# Side-chain changes in a minibinder against a MoaD/ThiS family protein

The target is a MoaD/ThiS family protein from a Dehalococcoidia bacterium.

Target sequence: MLNAACVDSEGLVEKNVKVKLPLLLRKFAGGQEVVEVAGYDITECLGNLTAQFPGLRRWLFTKQGEVATYVRLFINRRQASVDAELKDGDELLILIAVSGG

Starting binder, 87 residues: SIVLMMLKRNVKKSEQRLEPFGERIAELKAKGKDTSKAETTHRKVASYVKEIKRLIKEGDLAEARKVDGKANDAMIELQMPIVDAEQ

Backbone model:
Amino acid sequence: MLNAACVDSEGLVEKNVKVKLPLLLRKFAGGQEVVEVAGYDITECLGNLTAQFPGLRRWLFTKQGEVATYVRLFINRRQASVDAELKDGDELLILIAVSGG
Amino acid sequence: SIVLMMLKRNVKKSEQRLEPFGERIAELKAKGKDTSKAETTHRKVASYVKEIKRLIKEGDLAEARKVDGKANDAMIELQMPIVDAEQ
């Protein structure tokens, strides 16, 4: 479970990650281009991001709680899977491969 | 028809999304960033949207759907040039 392992148990060290938001979604994060978010891996990072900015959730997650297939994720400009491990200072770029609708 | 309603909806959404991309491109250009690729791609999307509207008026919905696909691809392509310019 994402929250159970995040901060204070089992020796996991929480990472501070810079999340660069796609332009069309920045309005859901107060217009911010980059948001700093805690997380051990991308899945936890996205969970914490959407807990802080709930309006992002419907764009990043399906109703079933999976990352939507049109979301593209990059760690330091290299494409990454949702279970990829993060390091302190990593930049997570989120792009949305969705048409006008 | 269902295809016509879909095309009109997609055109409306594309027009709505072109505006914030255009505004961001202008901001970046004012900061001295290299926005040439983003500008070209933005104009390409705008041109496709104009063509879709023309094809709808002419009743050529099959061709309008093809151009709608090209507009969608170009809108997706627009994101990385903006990220690059923001560096």

All structures and outcomes described here are computed predictions, with no experimental measurement behind them.

## p.Phe21Met + p.Glu86Asp

The starting binder is the first template. Its Phe21, in helix 1, rests against target Leu23 and Leu24. Glu86, in helix 3, forms salt bridges with target Lys20 and Arg26 and lies near the like-charged Glu33.

The mutant scores far below the template and has no reliable pose. Losing a rigid ring or shortening the acid's reach could each be responsible.

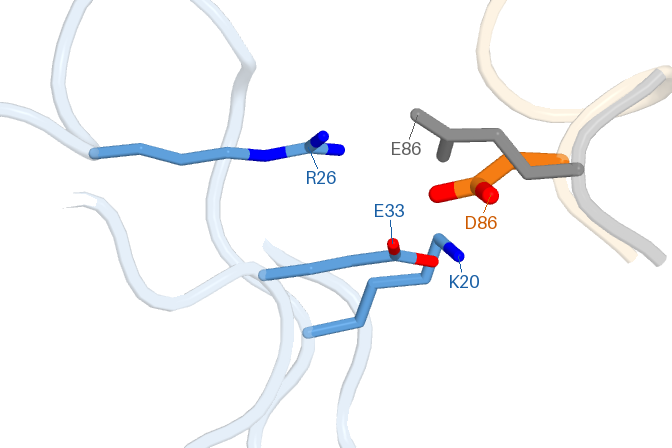
The p.Glu86Asp change overlaid on the template's pose, with the old side chain gray, the new one orange, and target Lys20, Arg26 and Glu33 blue. These views use one predicted model apiece and draw its polar contacts as dashes; the description keeps to bonds found in a majority of the models.

## p.Arg24Phe + p.Gln79Asn

Binder Arg24, in helix 1, touches target Leu23 and pairs with Glu33, close to the positive Arg26. Binder Gln79, in helix 3, lies on target Leu95 and hydrogen-bonds to the Ile96 backbone.

The calculation strongly disfavors this pair and cannot place the binder with confidence. Phenylalanine cannot form a salt bridge, and asparagine may be too short to reach the backbone.

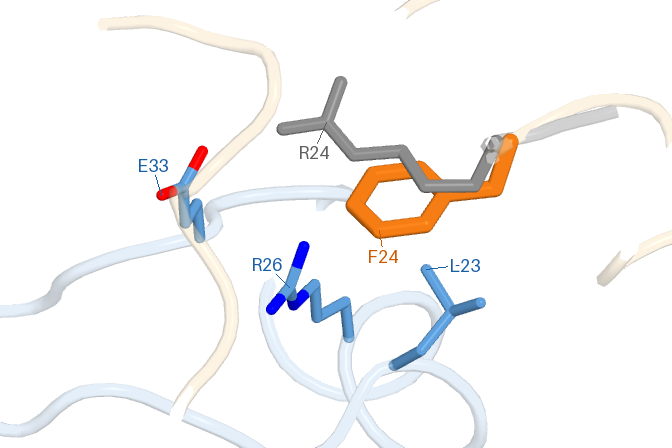
The p.Arg24Phe change overlaid on the template's pose, beside target Leu23, Arg26 and Glu33.

## p.Pro20Ala + p.Phe21His

These neighbors in helix 1 cover a hydrophobic patch on the target: Pro20 touches Leu24, and Phe21 touches both Leu23 and Leu24.

The modelled interaction gets much weaker. His21 still meets both leucines, while Ala20 only grazes them. Thinner cover of the patch may contribute, but the two effects cannot be separated.

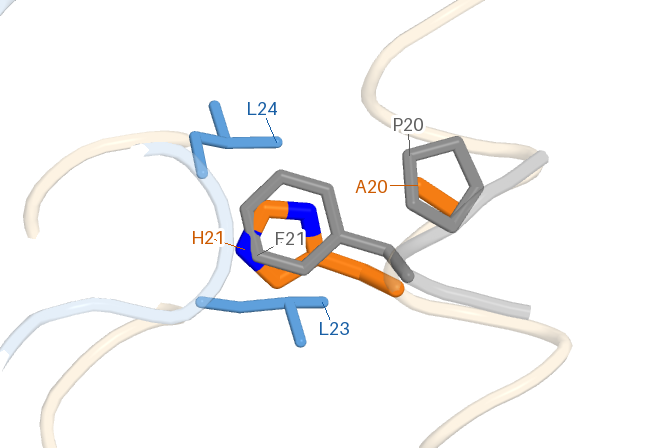
The p.Pro20Ala and p.Phe21His changes with target Leu23 and Leu24.

## p.Pro81Ala

Binder Pro81 sits within helix 3 and has no lasting contact with the target.

This mutant is predicted to bind more tightly and becomes the template. Ala81 makes no steady contact either, but helix 1 engages the target's C-terminal tail more fully: binder Arg9 and Lys13 gain backbone hydrogen bonds to Ser99 and Gly100, and Asn10 meets Val98. Binder Pro20, Asn72 and Val83 lose their respective contacts with Leu24, Ser99 and Lys20. Proline interrupts helical hydrogen bonding, so alanine probably allows a more regular helix and a better overall fit.

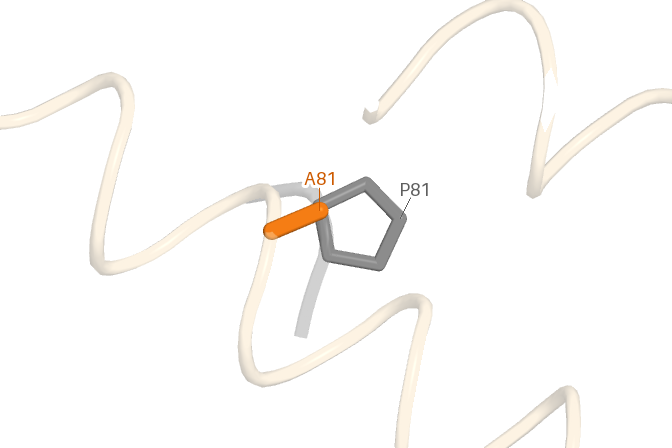
The p.Pro81Ala change, with no target residue close enough to draw.

## p.Arg17Leu + p.Gln79Leu

Arg17, in the template's helix 1, lies against target Leu24 and hydrogen-bonds to the backbone of Ala97 and Gly100. Binder Gln79 contacts target Leu95 and the Ile96 backbone.

Predicted binding is severely impaired, and no dependable pose emerges. Leucine side chains cannot form hydrogen bonds, so the target's backbone probably loses partners at both sites.

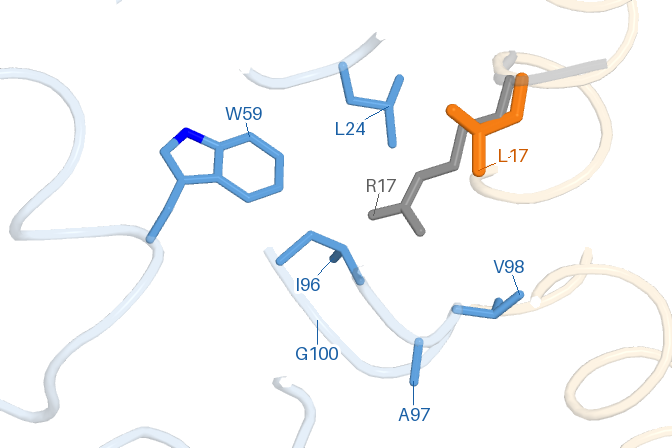
The p.Arg17Leu change overlaid on the template's pose, near target Leu24, Ala97 and Gly100.

## p.Met75Phe + p.Gln87Asn

Met75, in helix 3, touches target Val98. The binder's terminal Gln87 just brushes target Lys20.

The mutant scores about level with the template, which is kept. Both new residues preserve those contacts. Binder Arg9 and Lys13 lose their hydrogen bonds to the tail, while Arg17 gains one to the Val98 backbone, and Val83 and Glu86 regain target Lys20. The gains and losses may cancel.

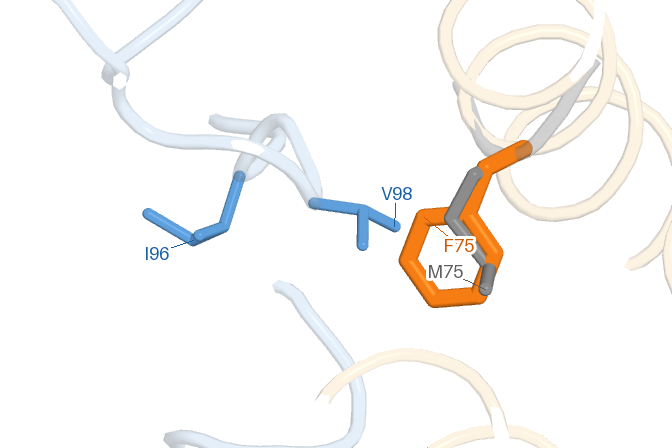
The p.Met75Phe change beside target Ile96 and Val98.

## p.Arg9Trp

Binder Arg9, in helix 1, hydrogen-bonds to the backbone of target Ser99.

Predicted binding is essentially unchanged, and the template stays. Trp9 finds no steady partner. Binder Lys13 and Arg17 release the terminal glycines, and Arg17 gains a bond to the Ile96 backbone. Bonds to the tip of the tail appear dispensable, perhaps because it is flexible.

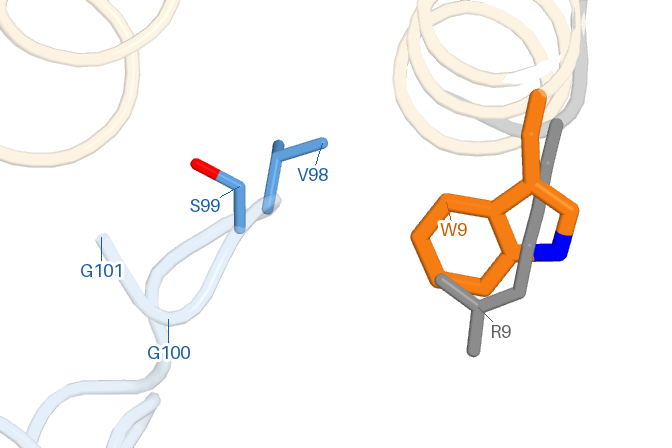
The p.Arg9Trp change near target Val98, Ser99, Gly100 and Gly101.

## p.Arg17Tyr + p.Gln79Phe

Binder Arg17 and Gln79 each combine a leucine contact, with target Leu24 and Leu95 respectively, with hydrogen bonding to the target's backbone.

With aromatic rings at both sites, the mutant is predicted to bind far more weakly, and its placement is uncertain. Rigid rings probably cannot reproduce the reach and bonding of these flexible polar chains.

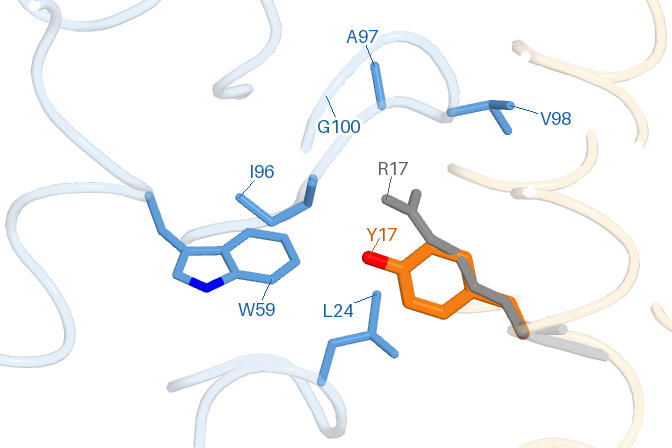
The p.Arg17Tyr change overlaid on the template's pose, near target Leu24, Ile96, Ala97 and Gly100.

## p.Asn10Gly

Binder Asn10, in helix 1, rests against target Val98.

The change is heavily disfavored by the calculation. Gly10 barely reaches Val98, Ser99 and Gly100, and binder Arg9 and Lys13 lose their bonds to the tail. Other mutants shed those bonds without penalty, so lost packing on Val98 or a helix loosened by glycine is the likelier cause.

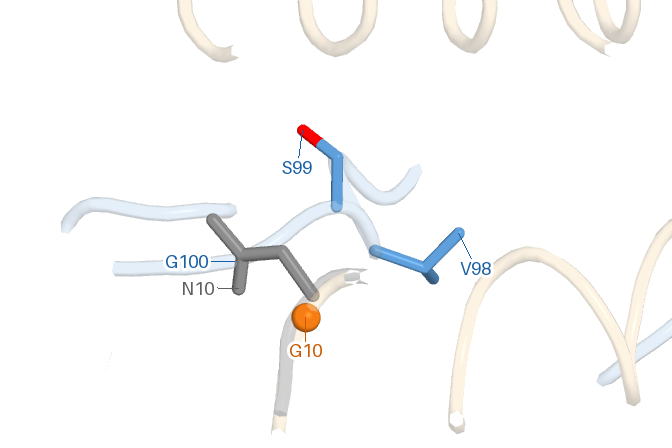
The p.Asn10Gly change with target Val98, Ser99 and Gly100.

## p.Lys13Pro

One helical turn further on, binder Lys13 hydrogen-bonds to the backbone of target Gly100 and Gly101.

The modelled interaction weakens sharply. The binder shifts, Pro13 has no steady contact, and binder Arg9, Asn10 and Arg17 each lose a contact with the tail. Renewed contacts from binder Pro20 to target Leu24 and from Glu86 to Lys20 do not compensate. Proline probably distorts the helix that presents these side chains.

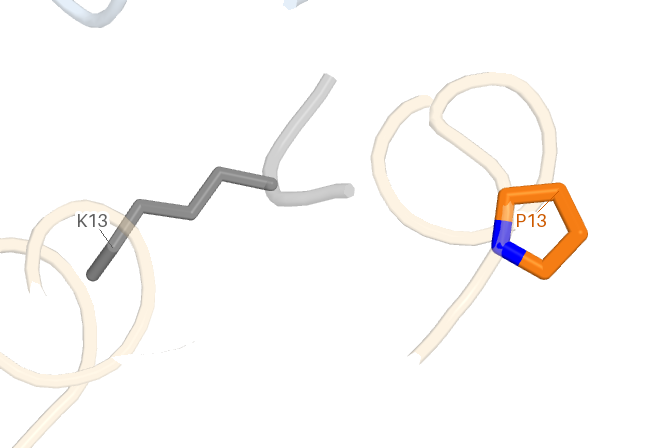
The p.Lys13Pro change, with the old binder overlaid on the new pose and no target residue close enough to draw.

## p.Asp84Gly + p.Glu86Arg

Near the end of helix 3, binder Asp84 pairs with target Arg77. Glu86 pairs with target Arg26, close to Glu33.

The mutant falls far below the template and yields no trustworthy pose. Both acids are gone, and an arginine at 86 could repel target Arg26. Glycine may also fray the helix.

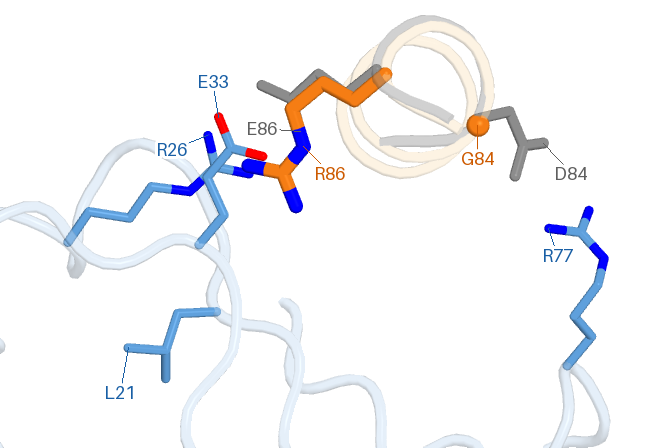
The p.Asp84Gly and p.Glu86Arg changes overlaid on the template's pose, with target Arg26, Glu33 and Arg77.

## p.Arg17His + p.Gln79Phe

In the template, Arg17 reaches target Leu24, Ala97 and Gly100, while Gln79 reaches Leu95 and Ile96.

The calculation again predicts much weaker binding, without a settled pose. Histidine can hydrogen-bond but is far shorter than arginine. Because Arg17 is only ever changed together with Gln79, the share of each remains unknown.

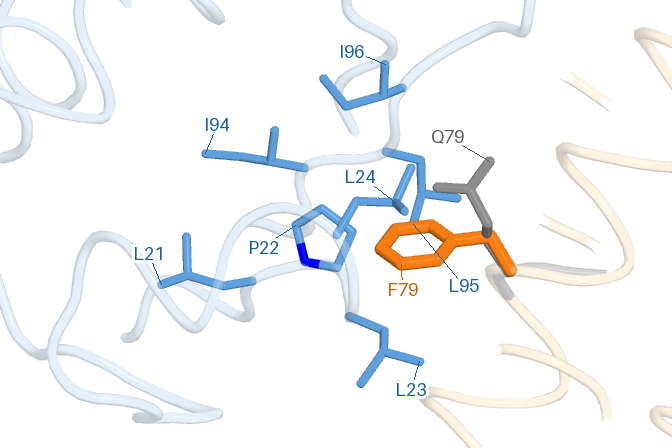
The p.Gln79Phe change overlaid on the template's pose, near target Leu24, Leu95 and Ile96.

## p.Ile76Asp

Binder Ile76, in helix 3, nestles against target Arg72, Leu95 and Ala97.

This change is predicted to impair binding. Asp76 forms a salt bridge with Arg72 but gives up Leu95 and Ala97. Binder Arg9 and Lys13 lose their tail hydrogen bonds, while Lys13 gains target Val98 and Arg17 the Ile96 backbone. The new charge pair apparently does not repay the lost hydrophobic packing.

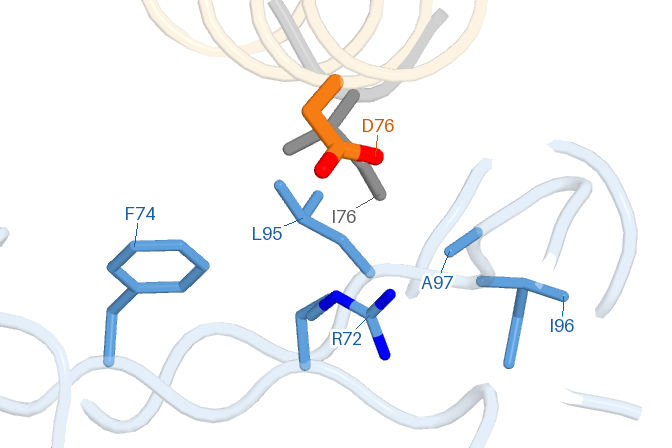
The p.Ile76Asp change among target Arg72, Leu95 and Ala97.

## p.Asn72Met

Binder Asn72, also in helix 3, touches target Val98.

The mutant scores below the template. Met72 still touches Val98, and the only loss is the bond from binder Lys13 to target Gly101. The contacts do not readily explain the decline.

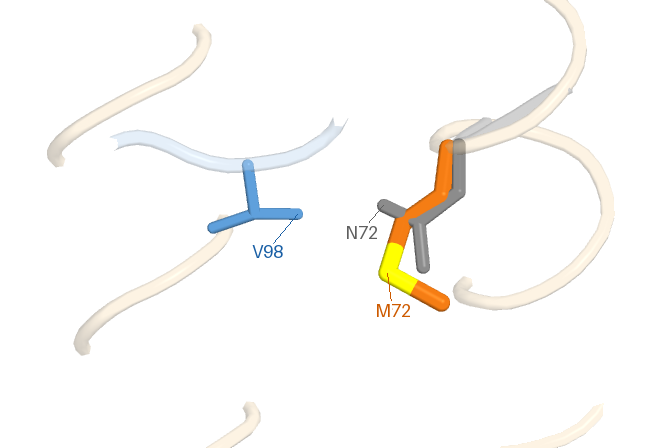
The p.Asn72Met change beside target Val98.

## p.Glu86Lys

Binder Glu86 lies between opposite charges on the target, pairing with Arg26 while close to Glu33.

Reversing its charge greatly weakens the modelled interaction and leaves the pose unresolved. Lysine might have paired with Glu33, but the attraction to Arg26 seems to matter more. The earlier mutant containing Asp86 also scores poorly, so reach may count too, although it carries a second change.

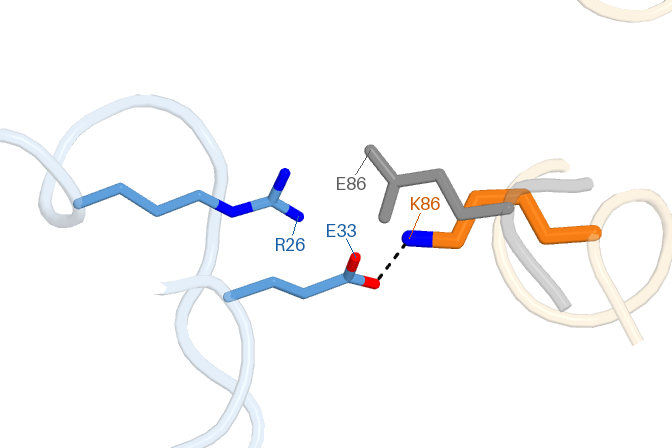
The p.Glu86Lys change overlaid on the template's pose, with target Arg26 and Glu33.

## p.Phe21His + p.Met80Phe

Binder Phe21 covers target Leu23 and Leu24. Met80, in helix 3, lies on a surface formed by target Phe74, Arg77, Leu93 and Leu95.

The calculation favors this mutant, which becomes the new template. His21 and Phe80 keep the same partners. Binder Pro20 returns to target Leu24, Lys13 meets Val98, and Arg17 bonds to the Ile96 backbone, while Arg9 and Lys13 lose their tail hydrogen bonds.

A ring may suit the largely hydrophobic surface under position 80, but neither change can be credited alone. His21 is evidently acceptable here, so its earlier poor showing may reflect Ala20 or the different template.

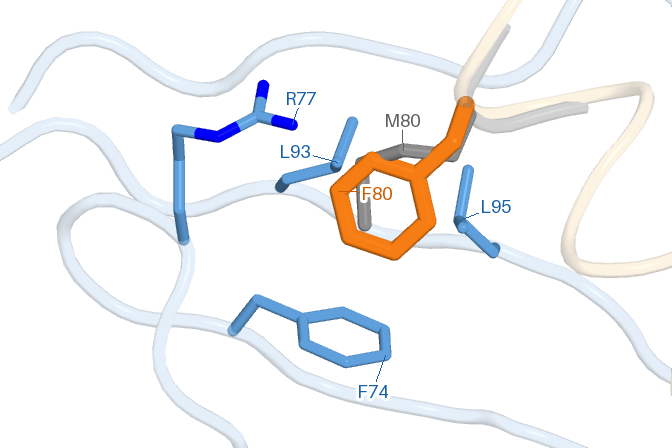
The p.Met80Phe change against target Phe74, Arg77, Leu93 and Leu95.

## p.Asp84Ser

Asp84 of the new template forms a salt bridge with target Arg77.

The mutant is predicted to bind more weakly. Ser84 still hydrogen-bonds to Arg77. Binder Ile76 gains contact with target Ile96, while Arg17 loses its bond to that residue's backbone. A neutral hydroxyl is probably a poorer partner for arginine than a carboxylate.

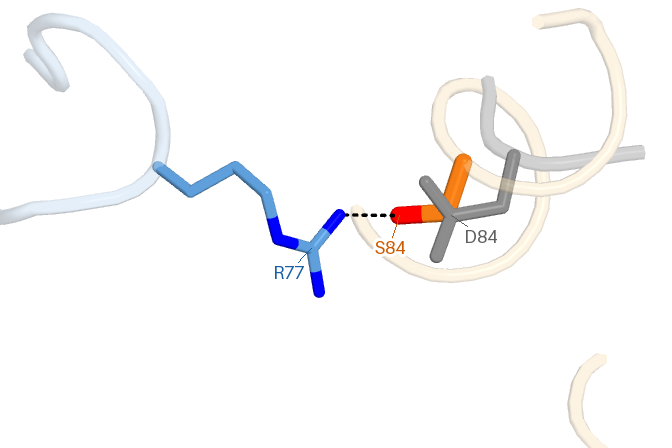
The p.Asp84Ser change beside target Arg77.

## p.Phe80Leu

Binder Phe80 spans target Phe74, Arg77, Leu93 and Leu95.

The modelled interaction holds roughly steady, and the template is retained. Leu80 keeps only Leu95, but binder Val83 and Glu86 regain target Lys20, which may offset the loss. An aromatic ring therefore seems unnecessary at this position.

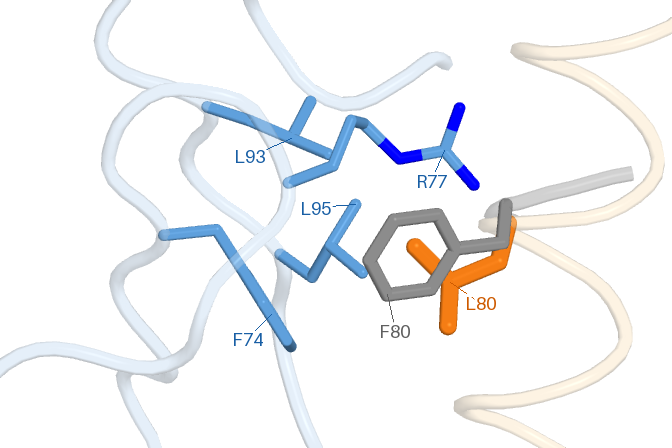
The p.Phe80Leu change with target Phe74, Arg77, Leu93 and Leu95.

## p.Lys13Glu + p.Arg24Glu

Binder Lys13 now lies against target Val98. Binder Arg24 touches target Leu23 and pairs with Glu33, near Arg26.

The double charge reversal scores far below the template, with no credible pose. Glu24 could attract Arg26, but would probably be repelled by Glu33. Glu13 may add to the penalty.

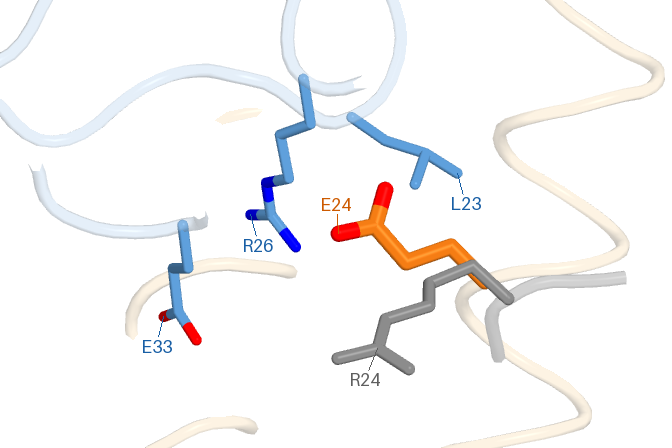
The p.Arg24Glu change with target Leu23, Arg26 and Glu33.

## What the target wants from a binder

The best design carries p.Phe21His + p.Met80Phe + p.Pro81Ala. It scores far above the starting binder, and its interface is predicted with confidence.

Final sequence: SIVLMMLKRNVKKSEQRLEPHGERIAELKAKGKDTSKAETTHRKVASYVKEIKRLIKEGDLAEARKVDGKANDAMIELQFAIVDAEQ

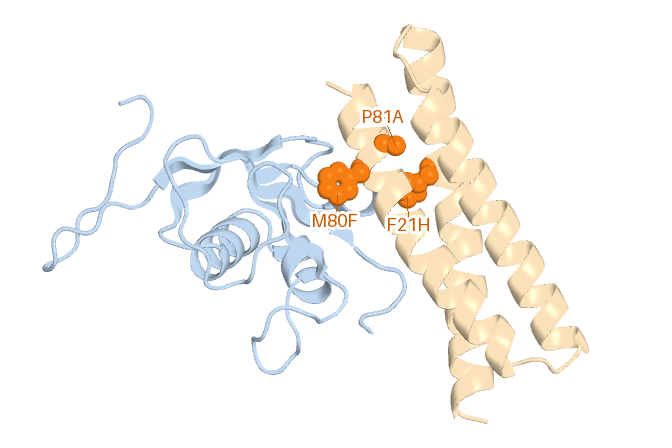
The final complex, with the target pale blue, the binder pale orange, and side chains that differ from the start shown as orange spheres.

The predictions favor a binder whose first and third helices cover the target's hydrophobic surfaces. Pro20 and a ring at 21 lie over target Leu23 and Leu24. Around target Leu95, position 76 prefers isoleucine to an acid, and position 80 accepts phenylalanine or leucine. At target Val98, asparagine is favored over glycine at binder position 10 and over methionine at 72.

Long polar side chains appear to suit the exposed backbone at target Ile96 and Ala97, where binder Arg17 and Gln79 form hydrogen bonds, although the evidence comes only from paired changes. Bonds to the tip of the tail seem optional, and positions 9, 75 and 87 tolerate the changes tried.

The calculations also favor matched charges: Asp84 opposite target Arg77, Glu86 opposite Arg26 and, less certainly, Arg24 opposite Glu33. They argue against reversing or removing these charges, trading hydrophobic packing for a salt bridge, and placing glycine at 10 or proline at 13 or 81, where the helices probably need to stay regular.